A patch of loops in which exposed aspartates sit among tyrosine and isoleucine side chains poses a mixed chemical problem. A binder has to cover the greasy surfaces while offering the charged groups and backbone something in exchange for the water they lose. The patch here belongs to a CUB domain-containing protein from Adineta, and the binder is a 63-residue minibinder. All the structures and outcomes below are computed predictions, and none has been tested at the bench.

Target sequence: MIDQPVCPPITTLISLDSIDGAVYGIHGTKINQDSQASQPGLLSGHYPTDHSPANACDGATSTKYLNFGRCPEYIDDITCGLDTGFYLELKRGASLVTGLQICTANDFPERDPLTVSMEGSNQSGASLNLGSSWTLIYNGPSGLQTNPGRLTCGIMQLMNNSIQYKSYRFLVSSKRGYGNSVQYSEVKLFGY

Starting binder: MYEVTVEIEAPSRQAAHQQEREIMEAYLKLFKEKLGLDLKIQKAHFEEIGENKYRVTIWFEER

Predicted complex (target, then binder):
Amino acid sequence: MIDQPVCPPITTLISLDSIDGAVYGIHGTKINQDSQASQPGLLSGHYPTDHSPANACDGATSTKYLNFGRCPEYIDDITCGLDTGFYLELKRGASLVTGLQICTANDFPERDPLTVSMEGSNQSGASLNLGSSWTLIYNGPSGLQTNPGRLTCGIMQLMNNSIQYKSYRFLVSSKRGYGNSVQYSEVKLFGY
Amino acid sequence: MYEVTVEIEAPSRQAAHQQEREIMEAYLKLFKEKLGLDLKIQKAHFEEIGENKYRVTIWFEER
């Protein structure tokens, strides 16, 4: 009897559902680094209250998450909003995520992510702030290299991941153009 | 709408952003004291034009 991996059917996760709606915005964070918490506001490392991290995980393209990263609101730079993102614990429990699709916000295409990373963890609670808790599963294109339009999902990206993780961390490392932030309406995960 | 362009030399982009804030505040003071204009910052666009050199365009608008 040959022991071969079975290719299971792909199940679709429309959006990241977190335990108790907790989606933790982060800034100043690169792969393997400890997370730096974002908070509401218009200052560096903040997000506008109406454009909070949970909006990237609510299943709707009509809401957006926006993070200024290293820039206050008035700065217009190719780097504003980089090294920002979020992490969460999945409500459904550990899941094997193999696909990633990012959807654009309502305006300002220059704020679209172009390169992103995804990390997984089976740690919990305060340990999720530590860079050492995370394992890299994707670092590459966002699927938005060609502007798909507004409120529109880009090309799904396949991730070479073989481990079920309870938690995922998403980070943006480059964006489309000059602007004060990075923004997106959804991060959709696919897998089983 | 009022526009000022300056060149900033700084060891990093973060340092250039900090210098821009100081320049912006000096211009806001100058506009108010010399021209009687009560302005606020609208935007500051940063373009890297060489190693450690940035061309920064600053737009000011009436309050």

The binder meets the target with its first helix and second strand. On the helix, Arg13 and His17 engage the target's Asp77, while Glu20 and Met24 touch its Tyr74. The strand runs alongside target residues Tyr74 to Asp77. Each candidate is made from, and compared with, the best design so far, called the reference. Edited residues always belong to the binder.

Tryptophan in place of Glu20 ranks far lower than the starting design. The glutamate, on the helix, lies against the target's Tyr74 and hydrogen-bonds to it. With tryptophan there is no reliable prediction of how the proteins meet. An aromatic neighbour might seem to suit a tyrosine, but the large, rigid indole may simply not fit.

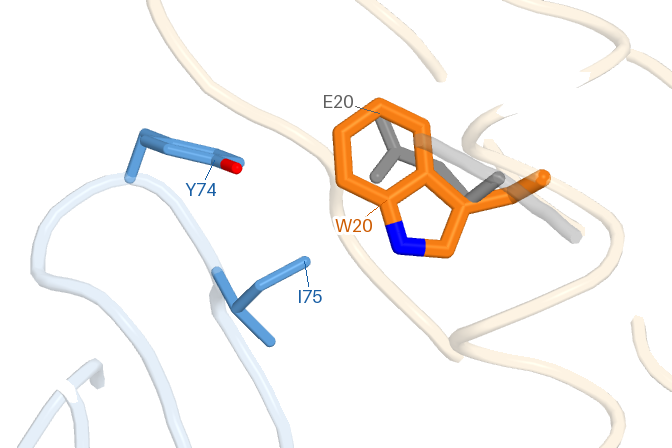
Tryptophan in place of Glu20 near target Tyr74 and Ile75, with the old side chain gray, the new one orange and target residues blue. Here and below, any dashes link polar atoms that lie close in one sampled model; the description keeps to bonds found in a majority of the models.

Lysine in place of Arg13, tyrosine in place of His17 and aspartate in place of Glu20 are together predicted to be advantageous. Lys13 keeps the salt bridge to the target's Asp77 but gives up arginine's packing against Asp77 and Thr79. Tyr17 retains a hydrogen bond to Asp77, adds one to Thr79 and rests against Cys71 and Ile75. The shorter Asp20 loses the hydrogen bond to Tyr74 and only grazes Tyr74 and Ile75, while the binder's Ala44 stops packing against Tyr74. Tyrosine gains the most contact, although this comparison cannot assign credit. All three edits enter the new reference.

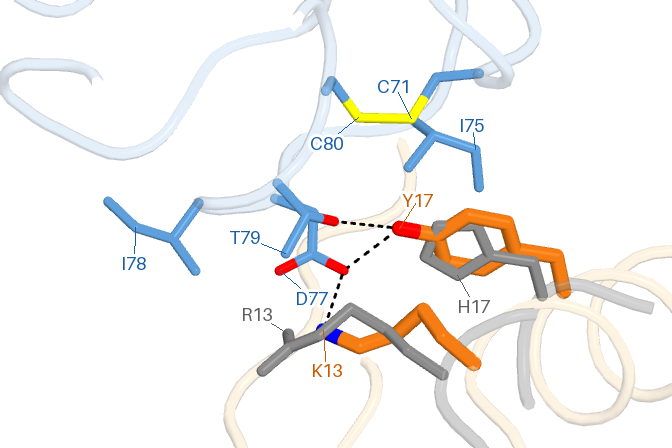
Tyrosine in place of His17 and lysine in place of Arg13, with target Cys71, Ile75, Asp77 and Thr79.

With lysine in place of Phe46, the design ranks much lower. This strand phenylalanine lies against the target's Ile75 and Asp77, and its backbone hydrogen-bonds to that of Asp76. The candidate has no dependable bound arrangement. A positive charge looks attractive beside aspartates, but a flexible lysine is probably a poor substitute for a broad nonpolar ring.

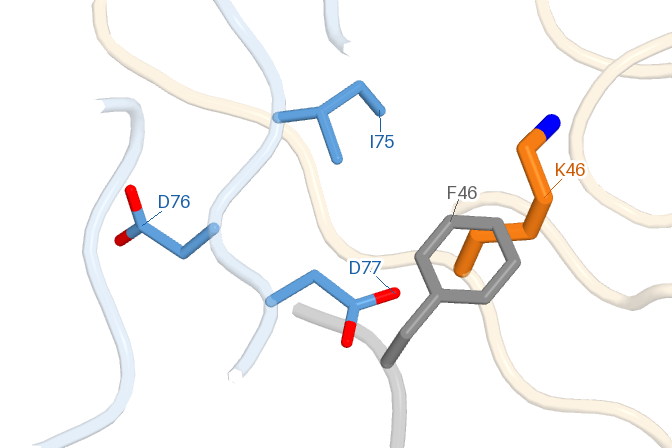
Lysine in place of Phe46, beside target Ile75, Asp76 and Asp77.

Methionine in place of Ile41 ranks lower. Both side chains reach from the strand to the target's Tyr74, so the contacts do not explain the difference. Isoleucine, branched close to the backbone, may support the strand better. The reference keeps it.

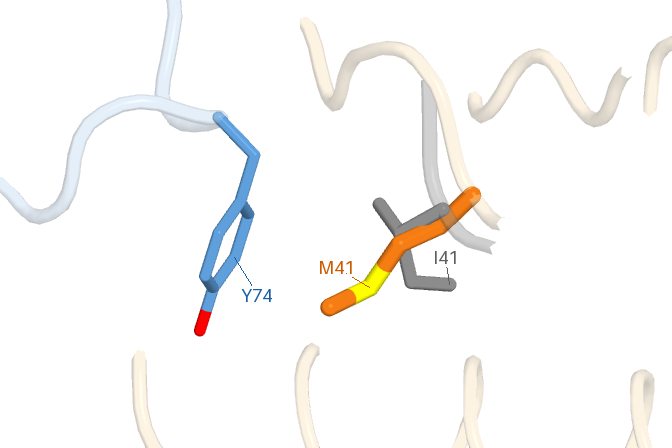
Methionine in place of Ile41, next to target Tyr74.

Lysine in place of Ala44 is predicted to be severely damaging. The alanine's backbone hydrogen-bonds to the backbone of target Tyr74 and Asp76, and the lysine candidate cannot be placed with confidence. Lysine has the same backbone groups, so the likely trouble is a long side chain where the chains must approach closely.

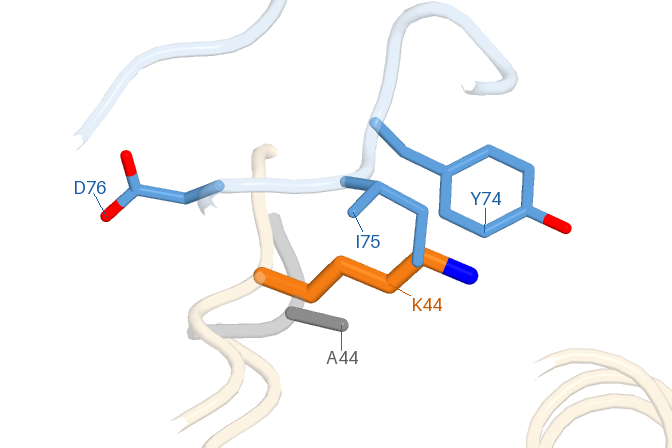
Lysine in place of Ala44, laid onto the reference's pose, with target Tyr74, Ile75 and Asp76.

Combining methionine in place of Arg21, arginine in place of Ala44 and tyrosine in place of His45 gives a far lower rank. In the reference, Arg21 on the helix just brushes the target's Tyr74, Ala44 pairs with the target backbone, and His45 hydrogen-bonds to Asp76 while lying against Asp76 and Tyr178. The candidate's position is uncertain. Crowding at 44 is again plausible, but any of the edits could contribute.

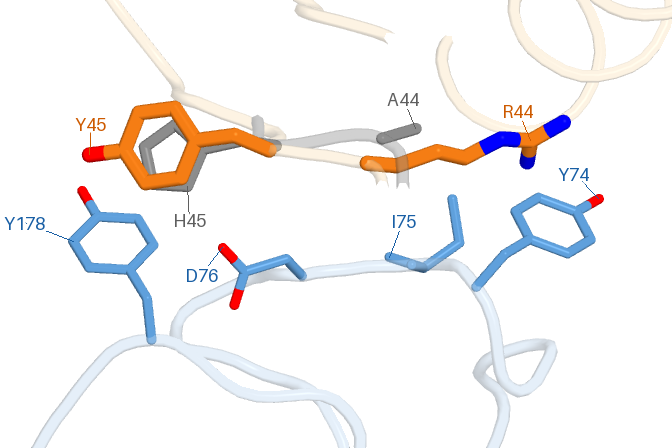
Arginine in place of Ala44 and tyrosine in place of His45, overlaid on the reference's pose near target Tyr74, Asp76 and Tyr178.

Phenylalanine in place of Tyr17, isoleucine in place of Asp20 and methionine in place of Lys43 are jointly predicted to be very damaging. Phenylalanine lacks the hydroxyl that suits tyrosine to hydrogen bonding with the target's Asp77 and Thr79. The other edits remove charges beside Tyr74 and Asp76, and no convincing complex emerges. The surface may have become too nonpolar for this site.

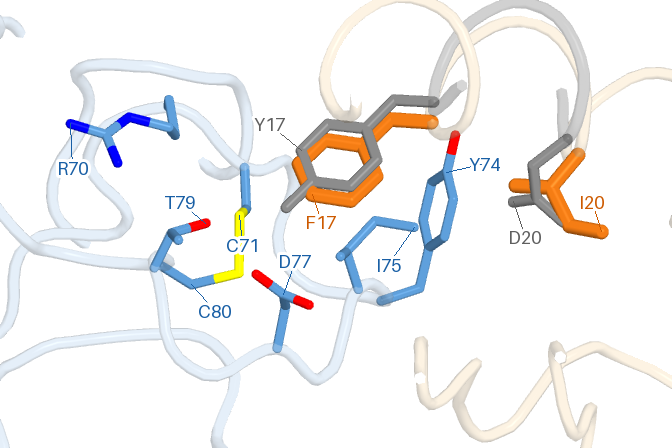
Phenylalanine in place of Tyr17 and isoleucine in place of Asp20, with target Tyr74, Ile75, Asp77 and Thr79.

Leucine in place of Phe46 ranks far below the reference. It preserves nonpolar character where the ring meets the target's Ile75 and Asp77, yet the docking becomes unreliable. Taken with the lysine result, this suggests that the ring's size and flat shape matter, and that greasiness alone is not enough.

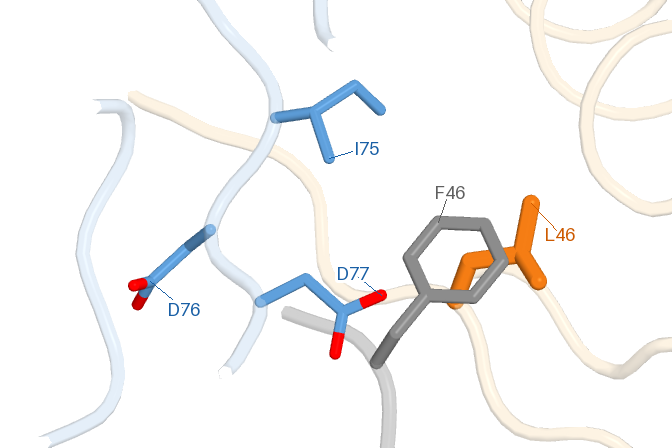
Leucine in place of Phe46, facing target Ile75, Asp76 and Asp77.

For glutamate in place of Arg21, the rank is lower. Either residue makes only glancing contact with the target's Tyr74, so direct contacts offer no explanation. The charge reversal could be unfavourable near an acidic loop, or beside the binder's own Asp20.

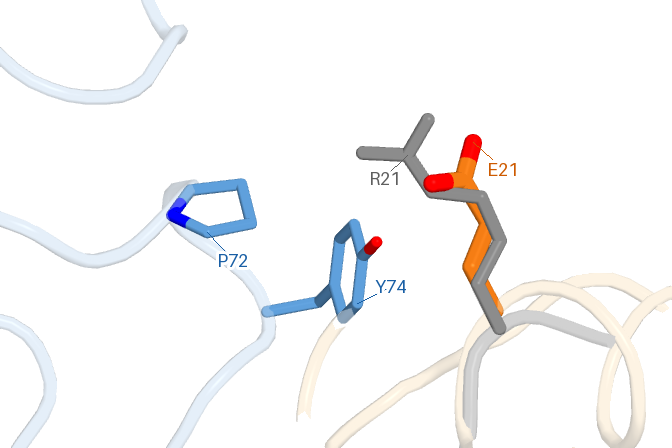
Glutamate in place of Arg21, near target Pro72 and Tyr74.

Tyrosine in place of Ala44 is predicted to be highly damaging. The backbone pairing with target Tyr74 and Asp76 gives way to an ill-defined complex. Tyrosine and lysine differ in charge and shape but are both much larger than alanine, which points to a lack of room.

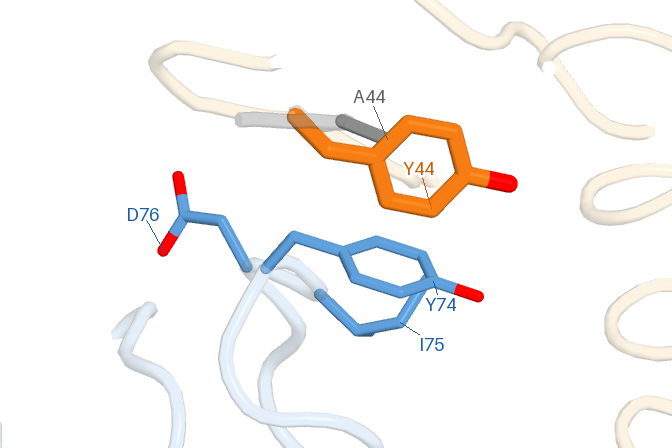
Tyrosine in place of Ala44, superimposed on the reference's pose, with target Tyr74, Ile75 and Asp76.

A candidate with methionine in place of Gln14, isoleucine in place of Arg21 and isoleucine in place of Lys43 ranks much lower. Gln14 and Arg21 only skim the target's Arg70 and Tyr74, respectively, whereas Lys43 rests against Asp76. No trustworthy placement is found for the candidate. Losing positive charge near the acidic loop may be responsible, though the edits cannot be separated.

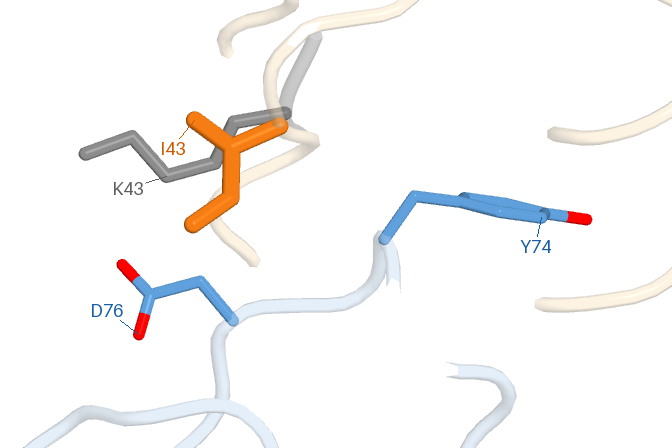
Isoleucine in place of Lys43, alongside target Tyr74 and Asp76.

Histidine in place of Tyr17, restoring the starting residue, ranks far lower. Histidine still hydrogen-bonds to the target's Asp77, but the hydrogen bond to Thr79 and the packing against Cys71 and Ile75 disappear. This single edit isolates the tyrosine's value within the reference. Its longer reach apparently lets it serve both the polar and the nonpolar parts of the site.

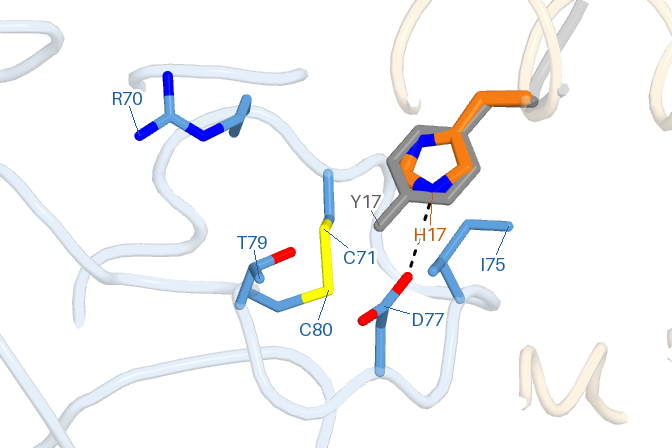
Histidine in place of Tyr17, with target Cys71, Ile75, Asp77 and Thr79.

Tyrosine in place of His45, now on its own, is predicted to be strongly damaging. The histidine fits against the target's Asp76 and Tyr178 and hydrogen-bonds to the aspartate; with tyrosine, the binding geometry is unresolved. Here the extra length may carry the hydrogen-bonding group past its partner. The swap that suits position 17 does not transfer to a different setting.

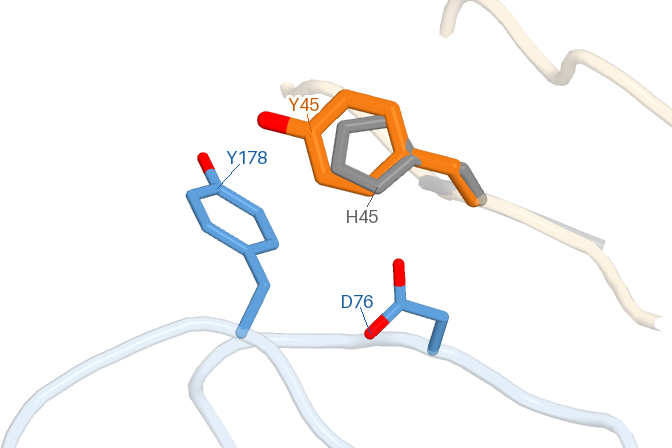
Tyrosine in place of His45, laid onto the reference's pose by target Asp76 and Tyr178.

With asparagine in place of Lys43, the rank drops steeply. The lysine's contact with the target's Asp76 is packing, without an identified salt bridge, and the asparagine candidate lacks a credible placement. Asparagine is polar but shorter and neutral, so length, positive charge or both may matter.

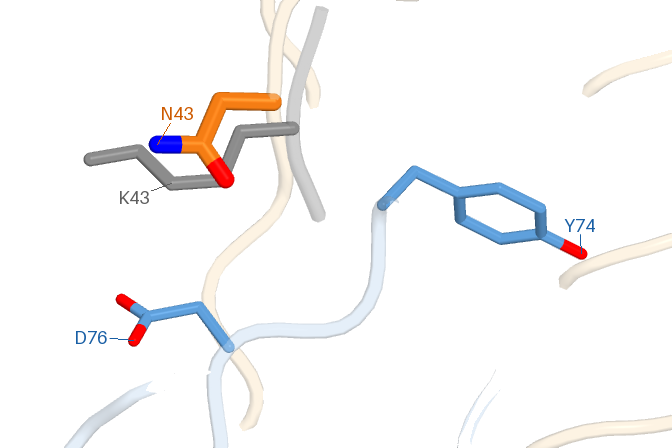
Asparagine in place of Lys43, overlaid on the reference's pose near target Tyr74 and Asp76.

Leucine in place of Ala44 ranks far lower. Once more the backbone pairing with target Tyr74 and Asp76 is replaced by an uncertain arrangement. Charged, aromatic and aliphatic replacements have now fared alike, making bulk the simplest explanation.

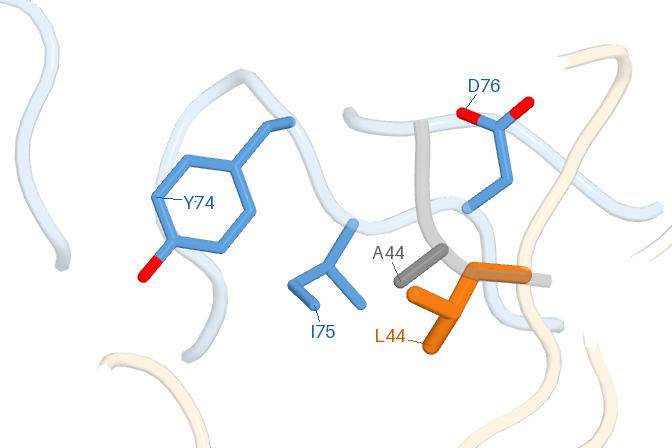
Leucine in place of Ala44, beside target Tyr74, Ile75 and Asp76.

Glutamate in place of Gln42, serine in place of Lys43 and methionine in place of His45 are predicted to be very damaging as a set. Gln42 makes only faint contact with the target's Tyr74, but the other two residues both meet Asp76. The edits add negative charge, shorten position 43 and remove histidine's hydrogen-bonding ring. Each could help explain why the complex is no longer well defined.

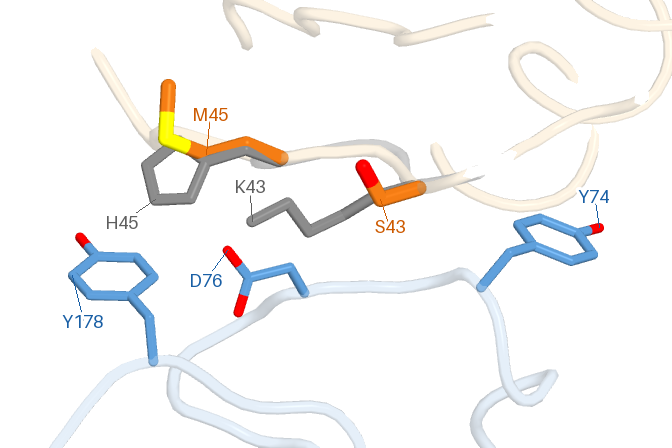
Serine in place of Lys43 and methionine in place of His45, superimposed on the reference's pose with target Tyr74, Asp76 and Tyr178.

Glutamate in place of Tyr17, leucine in place of Asp20 and leucine in place of Phe46 together rank much lower. Both rings that lie against the target's Ile75 are removed, an acid is introduced near Asp77, and the modelled placement is unreliable. Leucine at 46 is already very damaging alone, so little can be inferred about the other edits.

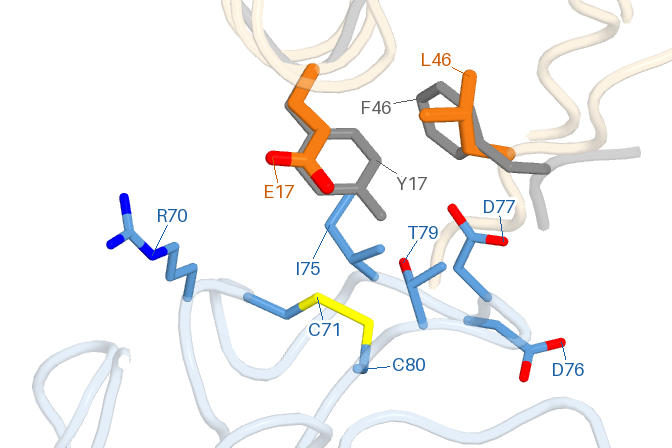
Glutamate in place of Tyr17 and leucine in place of Phe46, with target Cys71, Ile75, Asp76, Asp77 and Thr79.

Arginine in place of Lys13 ranks higher. The salt bridge to the target's Asp77 persists, and packing against Asp77 and Thr79 returns, probably because arginine's flat guanidinium group offers more surface than lysine's amine. The edit is carried forward. A successful group of edits can thus include one that is worth undoing.

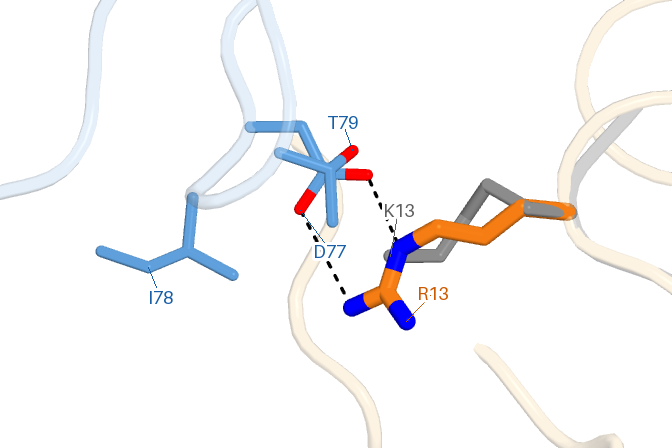
Arginine in place of Lys13, with target Asp77, Ile78 and Thr79.

This design is the best overall, ranking far higher than the start, with a confidently predicted interface. It differs from the start only by tyrosine in place of His17 and aspartate in place of Glu20.

Final binder: MYEVTVEIEAPSRQAAYQQDREIMEAYLKLFKEKLGLDLKIQKAHFEEIGENKYRVTIWFEER

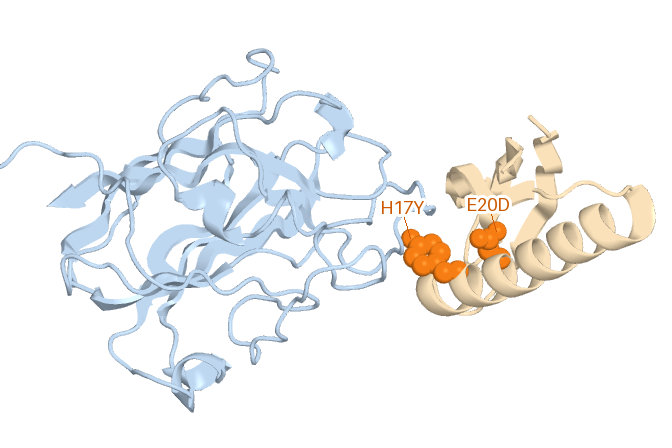
The whole final complex, with the target pale blue, the binder pale orange and the side chains that differ from the start as orange spheres.

For this target, the predictions favor a helix and a strand that grip the loop from Tyr74 to Thr79 together. On the helix, they favor arginine at binder position 13 for the target's Asp77, and tyrosine at 17 to cover Cys71 and Ile75 while hydrogen-bonding to Asp77 and Thr79. Met24 also touches Tyr74 but is never varied, and the effect of Asp20 is never isolated.

On the strand, they favor isoleucine at 41 against the target's Tyr74, lysine at 43 and histidine at 45 beside Asp76, a small alanine at 44 for close backbone pairing, and phenylalanine at 46 against Ile75. They weigh against bulk at 44, tryptophan at 20, negative charge at 21, loss of the ring at 46, and wholesale replacement of polar residues with nonpolar ones around the acidic loop.